The starting design is an antibody Fv that sits against the von Willebrand factor A domain-containing protein 5A-like of teleost fish, possibly a single domain of that protein. All structures here are models, and the effects on binding are estimates that no experiment has tested.

Target sequence: MDEDEFDCGDIDYESPADAAPDPQDNLLLQLVSLQKASGCWELDATLADVFGKTEDELTNQKPAQVDGSVWATLLALIWLYGCKIEQQVEWQFVAMKAASWIGSQKVGDLSQCVCVGNVLLGCHVTKETLGI

Starting design: VH: QVQLVQSGAEVKKPGASVKVSCKASGYNIADYAMNWMRQAPGQGLEWMGWIILSIGKITYADKFQGRVTFTLDTSISTAYMELSRLRSDDTAVYYCARGLEGLLWLLAYWGQGTLVTVSS VL: DVVMTQSPLSLPVTLGQPASISCRSSQSLLSSLGINLLHWYLQKPGQSPQLLIYLASNRASGVPDRFSGSGSGTDFTLKISRVEAEDVGVYYCMQPKKGRLTFGQGTKLEIK

Predicted structure:
């Protein structure tokens, strides 16, 4: 058994020649492929796999004041900024679309939801950094 | 409205340290990357690294690793770059810069530059 | 580190004539999402750099349409269709791949 510890995006590992795929690029592509045309994500096992979590881990931590799509979309934003900030220029429009979608949902202050999402994902981004 | 104002010119001897300040207005400096660049006289731009306090991340260009330190003082909205063990080839204009909103690596807002002269 | 190589390094141009600046990278700047991670800056004499073109071909706000960018992968070009006096300065290409920024050496554009 390998005792590897995985965390999101702050691993500074050797990069192969530019023709070789970066394993962390697979997670980013996976997340982007799951985004709906509206800008949101669904709260499901495929999204949880991107974060290295189970669907139950995400669902059990969902704050009561938001629905599953708002929670999923917020977690995706936290993950992008907290784990993939070095590639921000690649996903910037993904994040803008997500933040716009959250704004259209007319939910209240998301500061505590961001706090819970930070703890869940091991990040510490601010609501202002996320553009919400 | 975003504005970055840097500290004044400095003259240093080899082996000393310099700390350049960059005072930001019009936004919260904890929420955006602050980049540092330098430009030796008659030479091109060279990136030194960046800091984003809100996500707890700092990156230094390999050339400066071990000699440069970035810090922020949010209470006075000021970023700092400290370069130690100065050499004559560290003579340059040093810039702070912030990315455009939502586009952290598109350096749209630049300080006016701080000339640091290192002479023996 | 990604090495950015510009040519020419010095570009004297007659007022009103076109200008072209080349930028090559040691690695492809085409991301897995199909985005070319290449920006162009102008540093006018005595000023800080200003953004001209982002993501290879998009003009920044307020940049005249005589400026255009093109290219993909490792080869990029900045063109000015008709050079004006205000275009004098040093042009830099820059790449931000993986959050580690590198600039080309600069191309000094002068009116001859």
């Amino acid at each position: 058994m390998d005792e590897d510890e995985f965390d999101c995006g702050d691993i500074d590992y050797e990069s192969p020649a530019d023709a070789a795929p970066d394993p962390q690029d697979n997670l980013l592509l996976q997340l982007v492929s799951l985004q709906k045309a509206s800008g949101c994500w669904e709260l499901d096992a495929t999204l949880a796999d991107v974060f290295g979590k189970t669907e139950d881990e995400l669902t059990n931590q969902k704050p009561a004041q938001v629905d599953g799509s708002v929670w999923a979309t917020l977690l995706a934003l936290i993950w992008l900024y907290g784990c993939k900030i070095e590639q921000q220029v690649e996903w910037q429009f993904v994040a803008m679309k997500a933040a716009s979608w959250i704004g259209s949902q007319k939910v209240g202050d998301l500061s505590q939801c961001v706090c819970v999402g930070n703890v869940l994902l091991g990040c510490h981004v601010t609501k202002e950094t996320l553009g919400i | 409205q975003v504005q970055l104002v840097q500290s004044g010119a400095e003259v240093k001897k080899p082996g000393a340290s310099v700390k350049v300040s960059c005072k930001a207005s019009g936004y919260n400096i904890a929420d955006y990357a602050m980049n540092w660049m330098r430009q030796a006289p008659g030479q091109g731009l060279e990136w030194m690294g960046w800091i984003i306090l809100s996500i707890g991340k700092i990156t230094y260009a390999d050339k400066f690793q071990g000699r440069v330190t970035f810090t922020l003082d949010t209470s006075i909205s000021t970023a700092y770059m400290e370069l130690s063990r100065l050499r004559s080839d560290d003579t340059a204009v040093y810039y702070c810069a912030r990315g455009l909103e939502g586009l952290l690596w598109l350096l749209a807002y630049w300080g006016q530059g701080t000339l640091v002269t290192v002479s023996s | 580190d990604v090495v950015m190589t510009q040519s020419p390094l010095s570009l004297p141009v007659t007022l009103g004539q076109p200008a072209s600046i080349s930028c090559r990278s040691s690695q492809s700047l085409l991301s897995s999402l199909g985005i070319n991670l290449l920006h162009w800056y102008l540093q006018k004499p005595g000023q800080s750099p200003q953004l001209l073109i982002y993501l290879a071909s998009n003009r920044a706000s307020g940049v005249p349409d005589r400026f255009s960018g093109s290219g993909s992968g490792t080869d990029f070009t900045l063109k000015i269709s008709r050079v004006e006096a205000e275009d004098v300065g040093v042009y830099y290409c820059m790449q931000p791949k993986k959050g580690r920024l590198t600039f080309g050496q600069g191309t000094k554009l002068e009116i001859k």

Heavy- and light-chain residues carry the prefixes H: and L:, and target residues carry none. Numbering is sequential along each chain and follows no antibody scheme.

The interface centers on target residues I85 to F93, where a loop runs into a helix. CDR-H2 covers I85 and E86, CDR-H3 hydrogen-bonds to Q88 and the I85 backbone, and the light chain lies over V89, E90 and F93. On the flanks, CDR-L1 reaches L29 and V32, while H:D31 and H:S54 meet the T126 to T129 segment. Each candidate is built on and compared with the incumbent, the best design so far.

## Candidate 1: H:W50E + H:K57H

Predicted affinity is lower with H:W50E + H:K57H. In the incumbent, both CDR-H2 residues rest against E86, and the lysine forms a salt bridge with it. The candidate cannot be placed reliably. Putting an acid beside E86 while removing its positive partner is plausibly harmful, although the two effects are not separated.

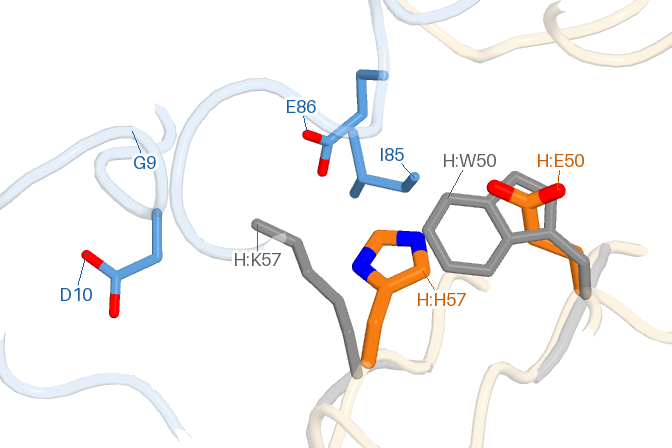
H:W50E + H:K57H overlaid on the incumbent's pose near I85 and E86, with old side chains gray, new ones orange and target residues blue. Dashes in these pictures mark polar contacts in a single prediction; only those that persist from model to model count as bonds in the text.

## Candidate 2: L:L33K

The calculation disfavors L:L33K in CDR-L1. The leucine lies against L29, V32 and E90, whereas the lysine variant has no dependable pose. Any attraction to E90 presumably fails to repay the cost of bringing a charge against two aliphatic side chains.

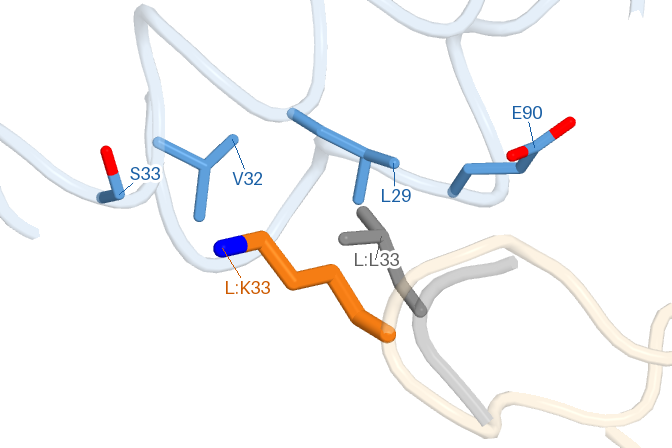
L:L33K overlaid on the incumbent's pose, with L29, V32, S33 and E90.

## Candidate 3: H:S54R

H:S54R, in CDR-H2, lowers predicted affinity. The serine hydrogen-bonds to T129, and arginine may be too long to do the same. The new complex is too uncertain to confirm this.

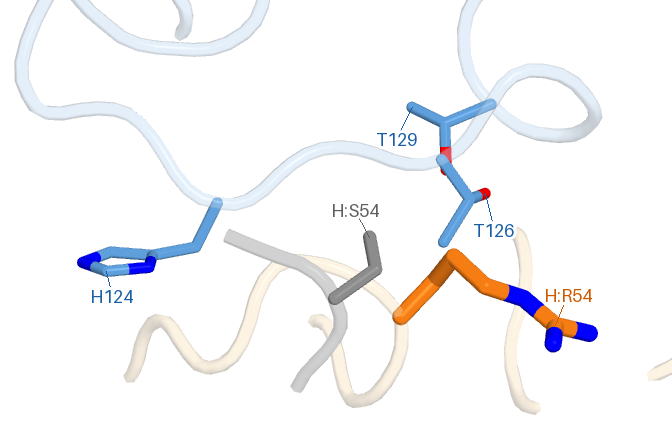
H:S54R beside H124, T126 and T129.

## Candidate 4: H:W50N

The single replacement H:W50N is disfavored by the calculation. Tryptophan offers E86 a broad ring surface that asparagine cannot supply, and no reliable pose emerges. As this CDR-H2 replacement adds no charge, the bulk of the ring itself appears useful.

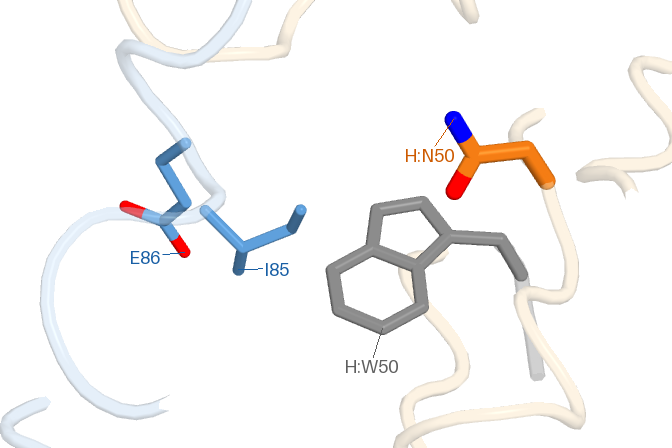
H:W50N beside I85 and E86.

## Candidate 5: L:K98R

Predicted affinity is higher with L:K98R, which is carried forward. The CDR-L3 lysine only grazes D22 and E86, while arginine forms salt bridges with D22 and D25. Since the charge is unchanged, the gain probably comes from the longer reach and broader hydrogen-bonding group of arginine.

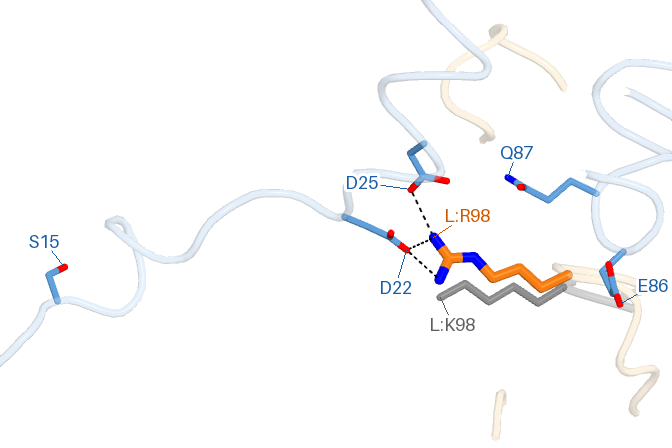
L:K98R with D22, D25, E86 and Q87.

## Candidate 6: H:L106Q

H:L106Q is strongly favored by the calculation and joins the incumbent. This CDR-H3 leucine has no stable target contact, and glutamine only brushes Q92. Elsewhere, L:S32 gains packing and a hydrogen bond with D25. An amide may suit the polar surroundings of Q92, but so slight a local contact does not explain so large a gain.

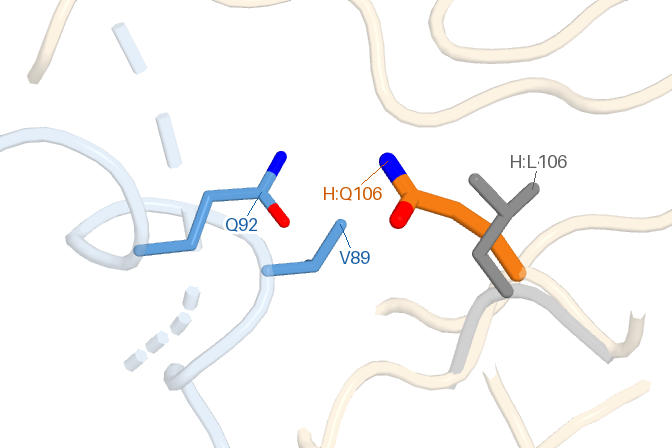
H:L106Q near V89 and Q92, with the previous binder overlaid on the new pose.

## Candidate 7: L:I35N

With L:I35N, predicted affinity is much lower. The CDR-L1 isoleucine presses against E90, but asparagine scarcely reaches V89 or E90. L:S32 also loses its contacts with D25, and L:L33 leaves L29, suggesting that isoleucine helps to position the whole loop.

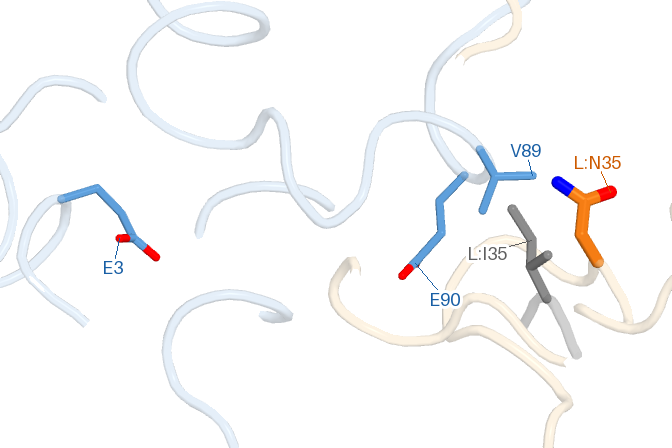
L:I35N with E3, V89 and E90.

## Candidate 8: L:L33A

The calculation strongly disfavors L:L33A. Alanine remains nonpolar but lacks the carbons with which leucine reaches L29, V32 and E90, and the candidate's placement is uncertain. Together with L:L33K, this suggests that the site needs size as well as hydrophobicity.

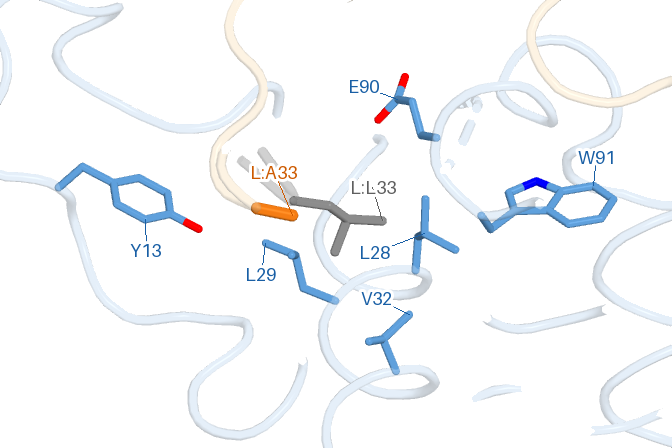
L:L33A overlaid on the incumbent's pose, among L28, L29, V32, E90 and W91.

## Candidate 9: L:I35R

L:I35R gives much lower predicted affinity. Although E90 is close, arginine forms no salt bridge, and the packing of isoleucine gives way to glancing contacts with E90 and F93. Both polar replacements at this position thus point to a preference for a compact nonpolar side chain, even beside an acid.

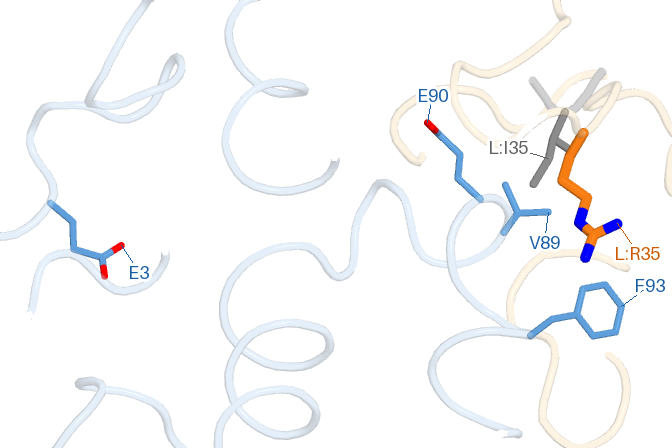
L:I35R with E3, V89, E90 and F93.

## Candidate 10: L:P96N

Predicted affinity is essentially unchanged by L:P96N, so the incumbent keeps its CDR-L3 proline. Either residue sits against V89. The pose shifts, adding hydrogen bonds from the H:D31 backbone to T129, H:W105 to Q92 and L:S31 to E90. Meanwhile L:S32 loses its hydrogen bond to D25, and L:R98 its packing against D22. These changes may roughly cancel.

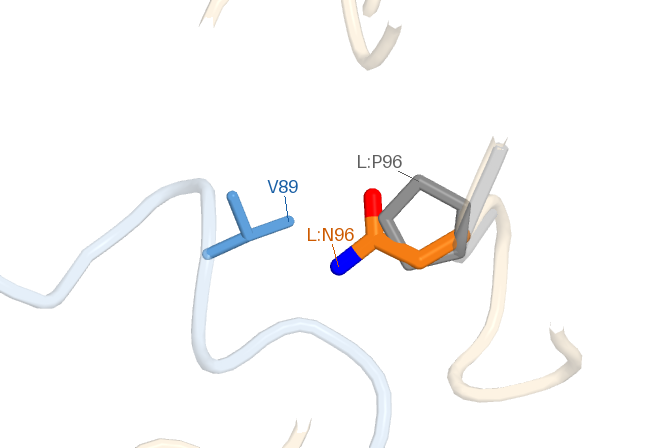
L:P96N beside V89, with the previous binder overlaid on the new pose.

## Candidate 11: H:S54T + L:S32K

The pair H:S54T + L:S32K is strongly disfavored by the calculation. Threonine loses the hydrogen bond to T129 and only skims that residue and H124. In CDR-L1, lysine keeps contact with L29 but loses the serine's packing and hydrogen bond with D25, despite its complementary charge. H:W50 regains contact with E86. Short hydroxyl side chains may fit both sites best, but the penalty cannot be assigned to either.

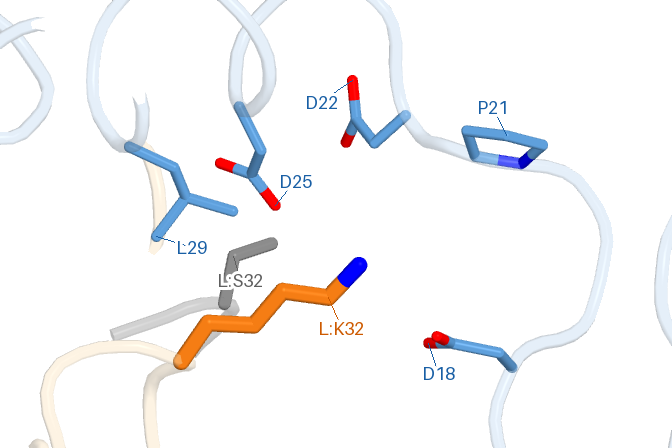
L:S32K with D22, D25 and L29.

## Candidate 12: H:A33L + H:L103Q

H:A33L + H:L103Q raises predicted affinity, and both replacements are retained. Neither alanine nor leucine at the CDR-H1 position contacts the target steadily. In CDR-H3, H:L103 lies against Y81 and I85 in the incumbent, whereas glutamine meets Q92 and M96.

Hydrogen bonds return between the H:D31 backbone and T129 and between H:W105 and the I85 backbone, as does the contact of H:W50 with E86. Packing is lost between H:I52 and I85, L:S32 and D25, and L:R98 and D22. Glutamine may seat CDR-H3 better along the helix, but an indirect contribution from H:L33 is also possible.

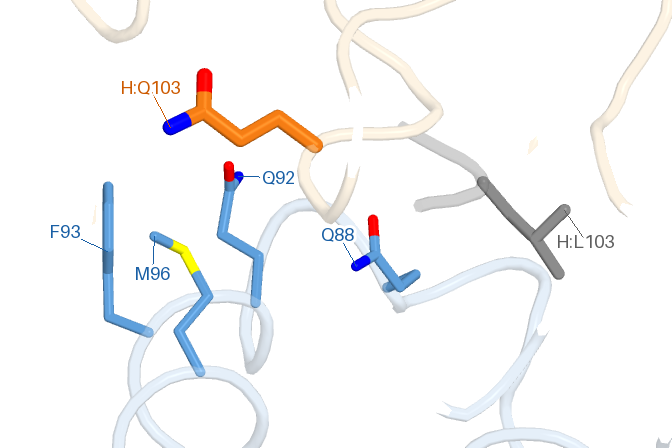
H:L103Q with Q88, Q92, F93 and M96, the previous binder overlaid on the new pose.

## Candidate 13: H:K57Y + L:L33V

Predicted affinity is far lower for H:K57Y + L:L33V. Tyrosine cannot reproduce the salt bridge to E86 made by the lysine, which also rests on I85. Valine is shorter than the leucine that now spans L29, V32, E90 and W91. Either loss could matter, and the model offers no trustworthy pose to distinguish them.

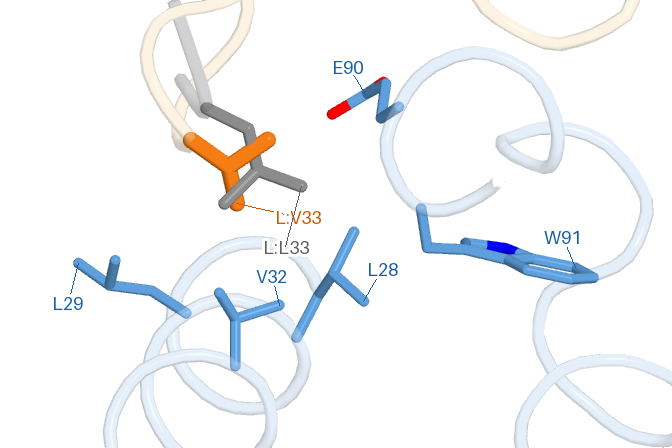
L:L33V among L28, L29, V32, E90 and W91.

## Candidate 14: L:L37K + L:G99Y

The calculation heavily disfavors L:L37K + L:G99Y. The CDR-L1 leucine covers V89 and E90, and the CDR-L3 glycine shares a backbone-to-backbone hydrogen bond with E86. Lysine might bury a charge against V89, and tyrosine might obstruct the close approach of the backbones. Without a reliable pose or single replacements, both ideas remain conjecture.

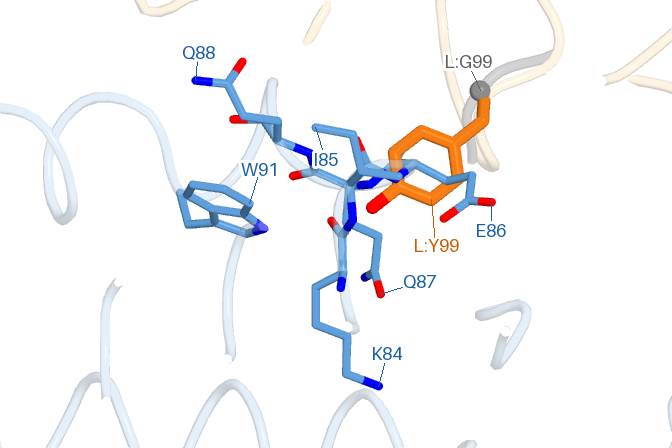
L:G99Y overlaid on the incumbent's pose, near K84 to Q88 and W91.

## Candidate 15: H:I55S + L:P96V

H:I55S + L:P96V has lower predicted affinity than the incumbent. The CDR-H2 isoleucine covers Y81 and I85, while serine makes only a faint contact with H124. Valine, like proline, meets V89. As the pose shifts, H:I52 and H:L104 settle against I85, but H:D31 and H:S54 lose their hydrogen bonds to T129 and H:Q103 loses its packing with Q92. The tolerance of L:P96N makes H:I55S the likelier cause, though it is not tested alone.

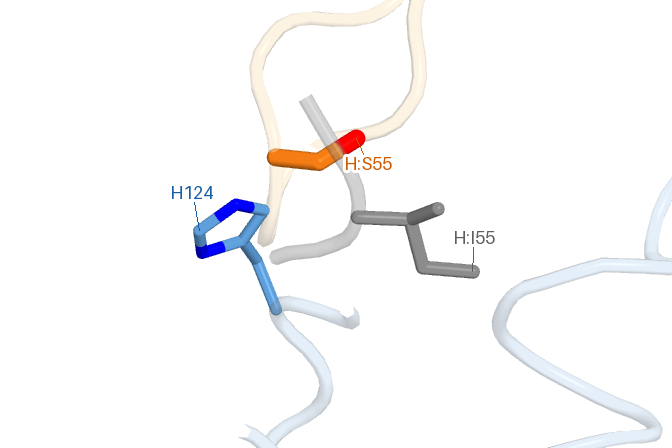
H:I55S beside H124, with the previous binder overlaid on the new pose.

## The resulting design and the target's preferences

The best design is candidate 12, which carries H:A33L + H:L103Q + H:L106Q + L:K98R. Its predicted affinity is much higher than that of the starting design, and its interface is modeled with confidence. Here H:Q106 hydrogen-bonds to Q92, and L:R98 keeps its salt bridge with D25.

Final design: VH: QVQLVQSGAEVKKPGASVKVSCKASGYNIADYLMNWMRQAPGQGLEWMGWIILSIGKITYADKFQGRVTFTLDTSISTAYMELSRLRSDDTAVYYCARGLEGQLWQLAYWGQGTLVTVSS VL: DVVMTQSPLSLPVTLGQPASISCRSSQSLLSSLGINLLHWYLQKPGQSPQLLIYLASNRASGVPDRFSGSGSGTDFTLKISRVEAEDVGVYYCMQPKRGRLTFGQGTKLEIK

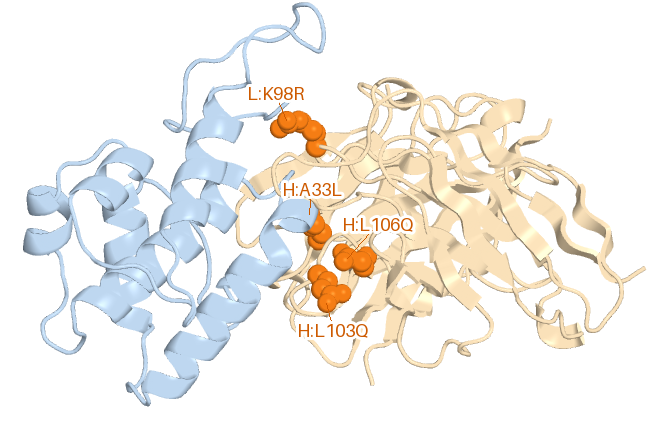
The final complex, with the target pale blue, the binder pale orange and side chains that differ from the start as orange spheres.

The predictions favor a binder that covers the target's nonpolar surface with substantial hydrophobic side chains. The evidence is clearest for L:L33 against L29 and V32, for H:W50 beside E86, and for L:I35, which may act partly by supporting its loop. Paired replacements suggest the same, less firmly, for H:I55 over Y81 and I85 and for L:L37 over V89.

Among polar contacts, the calculation favors arginine at L:98 facing D25 and glutamine at H:106 facing Q92, as well as H:Q103 in combination with H:L33. It also supports keeping serine at H:54 and, on paired evidence only, lysine at H:57, serine at L:32 and glycine at L:99. Position L:96 accepts asparagine as well as proline.

The predictions argue against shrinking the hydrophobic contacts, making them polar or enlarging the small hydrogen-bonding residues. Although the site is acidic, every candidate that puts lysine or arginine at a neutral position has lower predicted affinity, so positive charge appears useful only where it reaches a carboxylate without displacing a good contact.